Binder variants against a CpeT-like protein

The site on this CpeT-like protein poses a problem of mixed chemistry. Aromatic rings and other nonpolar groups lie among arginines, aspartates and polar side chains, many of them on loops. A binder has to cover the nonpolar surface while compensating the polar groups for any water it displaces. The binder here is an 86-residue minibinder that meets the site with its strands and loops. All structures and binding outcomes are computed predictions, not measurements.

Target sequence: MNLEPQSVKSTITKFESYLLGKYNNWKQAQSYPTIFSQVCILWEKIDGGYHSCQWYRRDSRNPYREKYHKIEVIDENTVIVKNYHLDWTRHEDCDMIFTFFNNQWDGKLLGDKCIVRGNARVVSEVHLTKVGLESRDKGVDEDGNKVFGGWDLYKFVREGE

Starting binder sequence: MEIFRYDLEDENDPNIYRNNHDPDEDIDEIVAVVKLEDGREVVIEILYYKNEKTAKVAAYPLGDIDAEVDFEATLYPDGTLEVEID

Predicted starting complex, target first:
């Protein structure tokens, strides 16, 4: 199905208004530091795509996760975020699909084949509102047992707002 | 004072609070909360860089979002200690 060019542009602009910016979870994490790391997230637009960067509050010079991305519009309420390593090779099978409903974008991994070190299958969710970002990652083994991750969502607020 | 022990070769050490978000990352975060005799609670945060075998240690008050880090220290594999104070 081919979307009208203006509809694609409008959808991208809307998704970007929820996604781009700098975030931290320090309000949540300060009271529960053995459950939640104190972290920052940056999402920014770059030539050819997007750049995301995550770092511990106490080590802003050494991000623990850094990726490039491209965004594909599926329809006016659905986009796919394609994840790339910093050399622009695909992070195979780890695309995220985001669906817009009720003033919120809800994201999850597209499919069930995203594998990370230690042979864990990633289960990921991301929720974007105008004021913040919530996320949770966990990994499961072949038997469905949880290998890493937590039960609670990390709750980020947008900085500068 | 309680001694917090961390066995870097035992990923399931029950004395470690580990907050990693990506199992592919080379950094371990280790967190302990220490209750001092006067009732103060202090967070000890360690970032361990596995490839460099280097630890960064910070201390700060529990629950104070505006509190600045009292110090940061970096311990290198050769035993060199660097201290940064803001």
């Amino acid at each position: 199905m081919n979307l009208e060019p203006q509809s694609v542009k409008s959808t991208i602009t809307k998704f970007e208004s929820y996604l781009l910016g700098k975030y931290n979870n320090w309000k949540q994490a300060q009271s529960y530091p053995t459950i939640f790391s104190q972290v920052c997230i940056l999402w920014e637009k770059i030539d050819g795509g997007y750049h995301s960067c995550q770092w511990y509050r106490r080590d802003s010079r050494n991000p623990y996760r850094e990726k490039y991305h491209k965004i594909e519009v599926i329809d006016e309420n659905t986009v796919i975020v394609k994840n790339y390593h910093l050399d622009w090779t695909r992070h195979e099978d780890c695309d995220m699909i985001f669906t817009f409903f009720n003033n919120q974008w809800d994201g999850k991994l597209l499919g069930d084949k995203c594998i990370v070190r230690g042979n864990a299958r990633v289960v990921s969710e991301v929720h974007l509102t105008k004021v913040g970002l919530e996320s949770r990652d966990k990994g499961v083994d072949e038997d469905g047992n949880k290998v890493f991750g937590g039960w609670d969502l990390y709750k980020f607020v947008r900085e500068g707002e | 004072m309680e001694i917090f022990r961390y066995d870097l070769e035992d990923e399931n050490d029950p004395n470690i609070y580990r907050n990693n978000h990506d199992p592919d990352e080379d950094i371990d975060e280790i967190v302990a909360v220490v209750k001092l005799e006067d009732g103060r609670e202090v967070v000890i945060e360690i970032l361990y860089y596995k490839n460099e075998k280097t630890a960064k240690v910070a201390a700060y008050p529990l629950g104070d979002i505006d509190a600045e880090v009292d110090f940061e220290a970096t311990l290198y594999p050769d035993g060199t200690l660097e201290v940064e104070i803001d």

Each step mutates the parent sequence, meaning the best binder so far, and is compared with it.

1. N19Q leaves predicted binding about the same. In a binder loop, Asn19 only grazes target Ser37, Tyr56 and Tyr154, whereas the longer Gln19 hydrogen bonds to Ser37 and Tyr154. Elsewhere, binder Tyr60 loses its hydrogen bond to target Gln38, which may offset the gain. The parent sequence is unchanged.

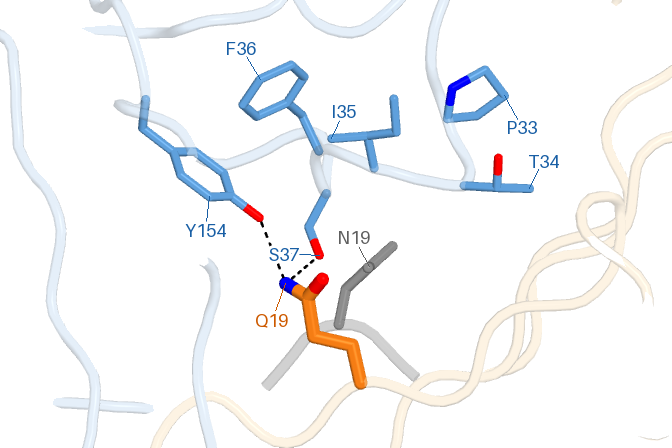
N19Q, with the old side chain in gray, the new one in orange, and target residues including Ser37 and Tyr154 in blue. Here and below, any dashes link polar atoms that lie close in one sampled model; some don't hold up in repeat predictions, and the text doesn't count them.

2. I65G with V69T is predicted to impair binding, and neither is kept. In the parent sequence, loop residue Ile65 rests against target Trp26, Lys27 and Gln30 while its backbone hydrogen bonds to Arg57, and binder Val69 lies against target Arg58. The variant cannot be placed reliably on the target, so its contacts are unknown. Lost nonpolar packing and a more flexible loop are plausible causes, but the two mutations cannot be separated.

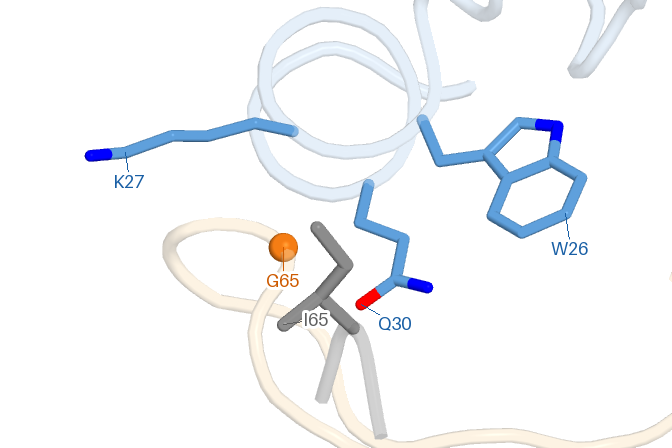
I65G beside target Trp26, Lys27 and Gln30.

3. Y17F is predicted to be tolerated, with no advantage. Binder loop residue Tyr17 touches target Thr34, and without the hydroxyl the ring also meets Ile35 and Ser37. The hydroxyl therefore seems dispensable and the wider contact of little value. Tyr17 stays.

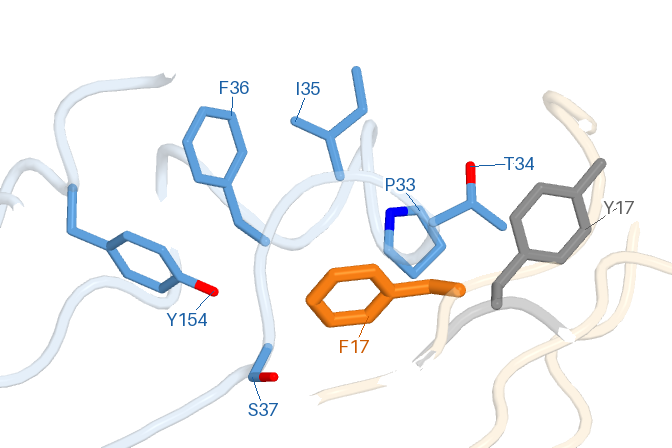
Y17F alongside the target loop from Pro33 to Ser37.

4. I27K scores level with the parent sequence and is not adopted. On the binder's second strand, Ile27 sits against target Tyr56 and Tyr64. Lys27 keeps Tyr56 but exchanges Tyr64 for target Asn62, hydrogen bonding to its backbone. The hydrocarbon stem of lysine probably replaces part of the isoleucine's packing.

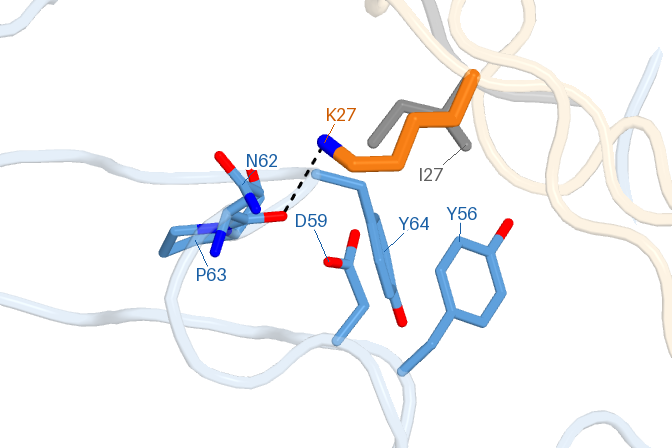
I27K with target Tyr56, Asn62 and Tyr64.

5. With P23W and K56I together, predicted binding is stronger. Binder loop residue Pro23 contacts target Val116 and Phe148; the much larger Trp23 keeps both and reaches Arg65, His91, Cys114 and Val122. On the fourth strand, binder Lys56 forms a salt bridge with target Asp59 but lies near the positive Arg61, whereas Ile56 simply packs against Asp59. Target Arg117 also changes partners, losing its salt bridge with binder Asp24 and gaining hydrogen bonds with binder Asn20 and the Asp22 backbone. Greater burial by the indole, relief of charge repulsion, or both may account for the gain. Both mutations enter the parent sequence.

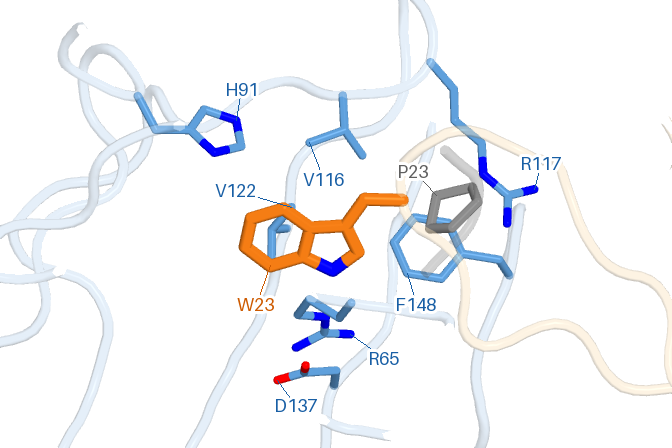
P23W among target Arg65, His91, Val116, Val122 and Phe148.

6. The pair D22E and G63S is computed to be unfavorable and is dropped. Both binder loop positions retain a backbone hydrogen bond, residue 22 to target Arg117 and residue 63 to target Gln30. Target Pro33, however, loses binder Val31 and Val43 while gaining Val33, and binder Leu62 parts from target Ser31. This suggests that the binder's strands sit differently, perhaps because serine restricts a backbone that glycine leaves free, though either mutation could be responsible.

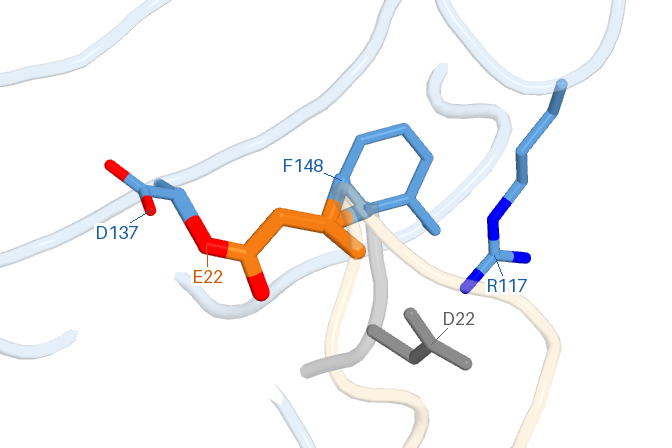
D22E near target Arg117, Asp137 and Phe148, with the old binder laid onto the new pose.

7. Y17W makes no appreciable difference to predicted binding. Where binder Tyr17 meets only target Thr34, the tryptophan spreads along Thr34, Ile35, Phe36 and Ser37 and hydrogen bonds to the Thr34 backbone. As with phenylalanine, more contact brings no benefit, and the parent sequence stands.

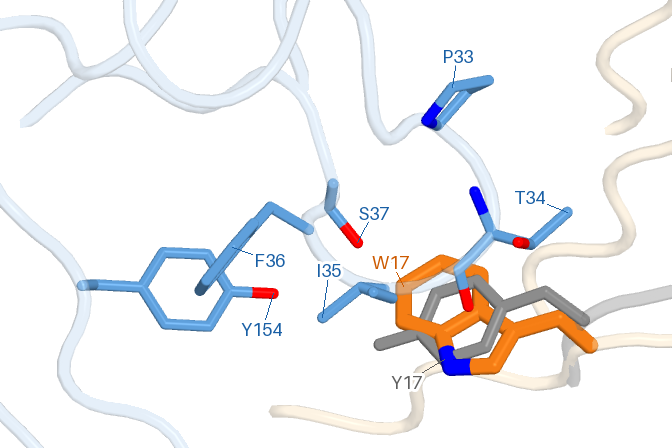
Y17W next to target Thr34, Ile35, Phe36 and Ser37.

8. Y17R is also computed to be neutral and is not kept. Binder Arg17 covers the same target stretch as the tryptophan and hydrogen bonds to Ser37 and the backbones of Pro33 and Phe36, while binder His21 and Glu29 lose some packing. Since aromatic and cationic side chains fare alike, position 17 appears permissive.

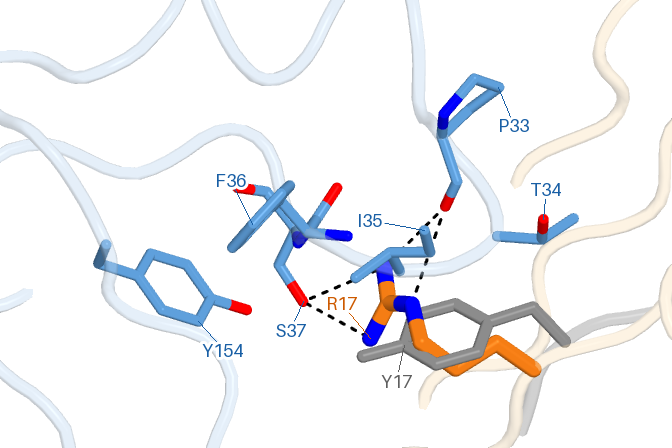
Y17R with target Pro33 through Ser37 and Tyr154.

9. I3T is predicted to improve binding and is carried forward. The position lies on the binder's first strand, and neither isoleucine nor threonine makes a lasting contact with the target. Elsewhere, binder Trp23 shifts from target Arg65 toward Tyr64 and Gly149, and its backbone gains a hydrogen bond to target Arg117 as binder Asn20 loses one. The effect may be indirect; the contacts do not explain it.

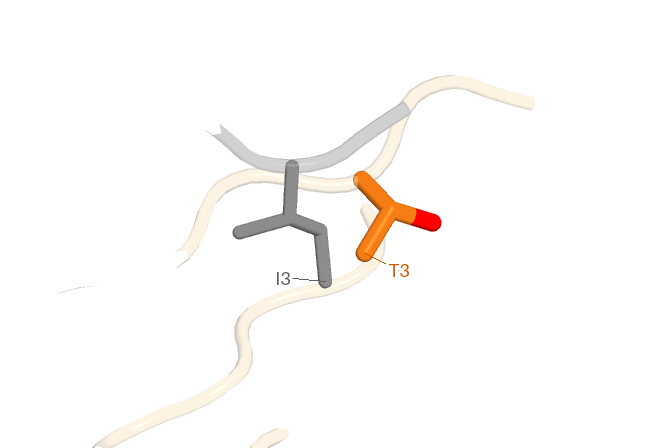
I3T, with no target residue close enough to be drawn.

10. Combining D22E with E45K makes predicted binding much weaker. On the third strand, binder Glu45 forms a salt bridge with target Arg58 and a hydrogen bond with Gln38. Lys45 loses both and merely rests against Gln38. Binder Glu22 keeps the aspartate's contacts with target Arg117 and Phe148 but brings its charge close to target Asp137. Both changes look electrostatically costly, and because D22E is never tested alone their shares are uncertain. Neither is retained.

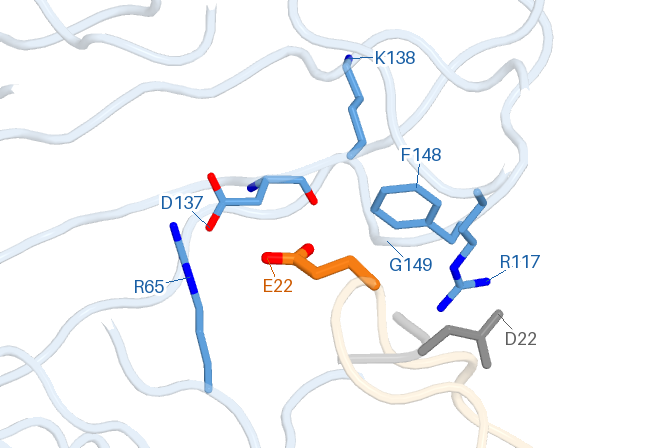
D22E with target Arg117, Asp137 and Phe148, the old binder superimposed on the new pose.

11. H21R scores about the same as the parent sequence. Binder loop residue His21 lies against target Gly149 and Tyr154 and hydrogen bonds to both. Arg21 still touches Tyr154 but now packs and hydrogen bonds with target Tyr64, close to the like charge of target Arg65. Gains and costs may cancel, and His21 remains.

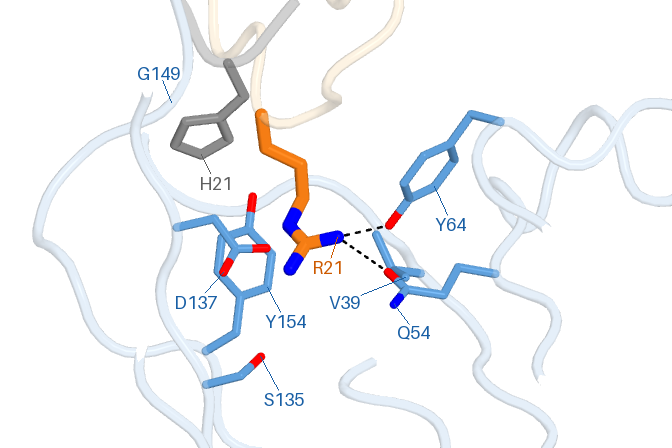
H21R amid target Tyr64, Gly149 and Tyr154.

12. E29S is predicted to be advantageous. On the binder's second strand, Ser29 preserves the glutamate's hydrogen bond to target Ser37 and its contact with Tyr56, giving up the packing against Ser37. A likely reading is that a small hydroxyl does the same polar job without the cost of stripping water from a carboxylate. Contacts also shift at binder Trp23 and Gly63, so the cause may not be wholly local. Ser29 joins the parent sequence.

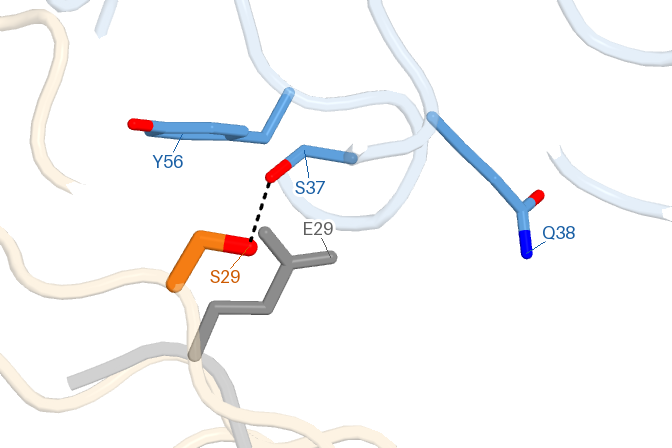
E29S facing target Ser37, Gln38 and Tyr56.

13. E25N together with Y49L is predicted to be severely damaging. From the third strand, binder Tyr49 hydrogen bonds to target Asp59; the shorter Leu49 has no hydroxyl and scarcely reaches it. Binder Glu45 also loses its hydrogen bond to target Gln38. In the binder loop, Asn25 keeps the glutamate's contact with target Arg117 and adds a hydrogen bond. The contacts point toward Y49L as the costlier mutation, although no variant isolates it. Both are discarded.

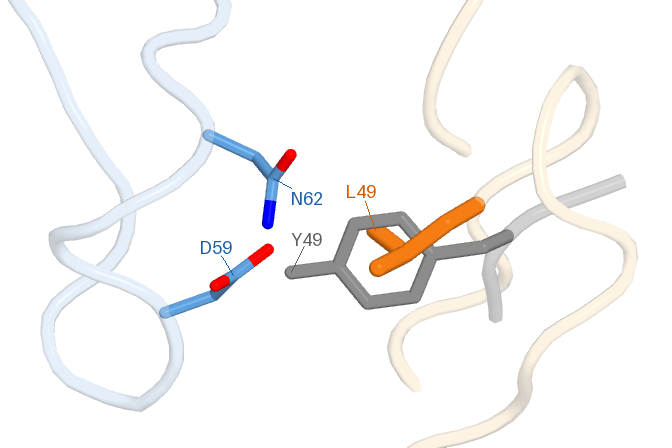
Y49L opposite target Asp59 and Asn62.

14. Y17Q with Y60K scores far below the parent sequence and is set aside. Binder Gln17 touches target Thr34 just as the tyrosine does. On the fourth strand, binder Tyr60 has only glancing contacts in this parent, whereas Lys60 hydrogen bonds to target Gln38 and puts a positive charge near target Arg57. Given the tolerance of position 17 in earlier steps, repulsion at position 60 is the likelier explanation, though it is not tested separately.

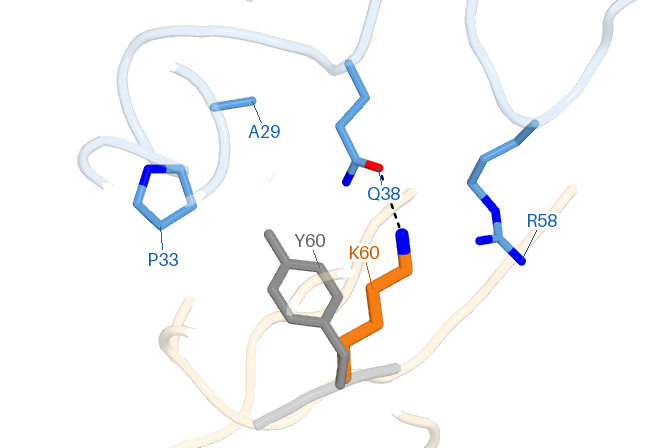
Y60K near target Ala29, Pro33, Gln38 and Arg58.

15. E25Q with Y60L is predicted to be tolerated, without a gain, so the parent sequence stays. Where binder Glu25 leans on target Arg117, Gln25 bonds to it through the backbone and also hydrogen bonds to the backbone of target Pro63. Binder Leu60, like the tyrosine, hardly meets the target, and binder Asp24 gains a salt bridge with target Lys67. Neither Glu25 nor Tyr60 seems essential, which supports the readings of steps 13 and 14.

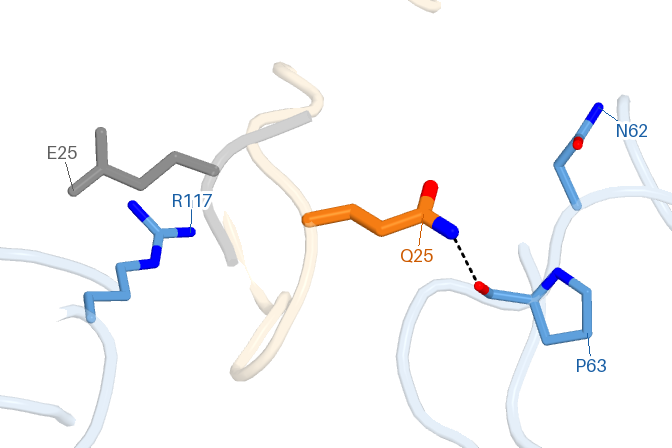
E25Q with target Asn62, Pro63 and Arg117.

16. N19V with H21P is computed to be favorable. Binder Asn19 hydrogen bonds to target Ser37; Val19 instead nestles against target Thr34, Ile35, Phe36 and Ser37, and its backbone bonds to Tyr154. Binder His21 contacts target Tyr64 and Gly149, whereas Pro21 sits among target Tyr56, Tyr64 and Tyr154. Binder Asp22 trades its backbone bond to target Arg117 for a salt bridge with Arg65. Compact nonpolar side chains plausibly suit this aromatic surface, and proline may stiffen the loop, but the gain belongs to the pair. Both are kept.

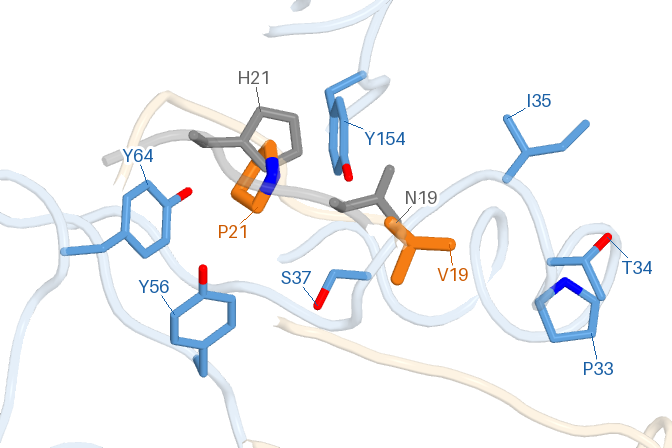
H21P and N19V with target Thr34, Ser37, Tyr56, Tyr64 and Tyr154.

The best design overall carries I3T, N19V, H21P, P23W, E29S and K56I. Its predicted binding is much stronger than that of the starting binder, and its interface is modelled with confidence.

Final binder sequence: METFRYDLEDENDPNIYRVNPDWDEDIDSIVAVVKLEDGREVVIEILYYKNEKTAIVAAYPLGDIDAEVDFEATLYPDGTLEVEID

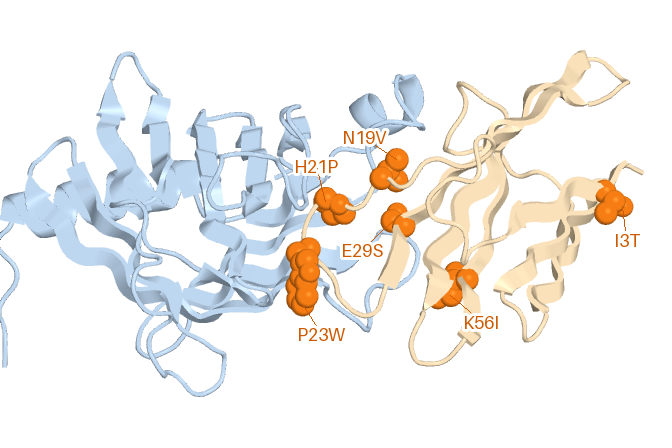
The whole final complex, with the target in pale blue, the binder in pale orange, and side chains that differ from the start as orange spheres.

Against this target, the predictions favor a binder loop that presents nonpolar side chains: Val19 along target Thr34 to Ser37, Pro21 among the target's tyrosines, and a large aromatic Trp23 against target Arg117 and Phe148. Between them, binder Asp22 pairs with target Arg65. On the strands, they favor a small hydrogen-bonding residue at 29 facing target Ser37 and, for unexplained reasons, threonine at 3. The best design also has an uncharged Ile56 beside target Asp59, and covers target Pro33 with binder Val31, Val43 and Leu62.

On the evidence of paired mutations, the predictions also favor keeping an acid at binder position 45 for target Arg58 and Gln38, a tyrosine at 49 for target Asp59, and a hydrophobic side chain at 65 for target Trp26 and Gln30. They argue against lysine at 45 or 60, near target Arg57 and Arg58, and for caution in lengthening binder Asp22 or replacing Gly63 or Val69. Binder position 17 accepts varied side chains, and extra contacts there bring no predicted gain.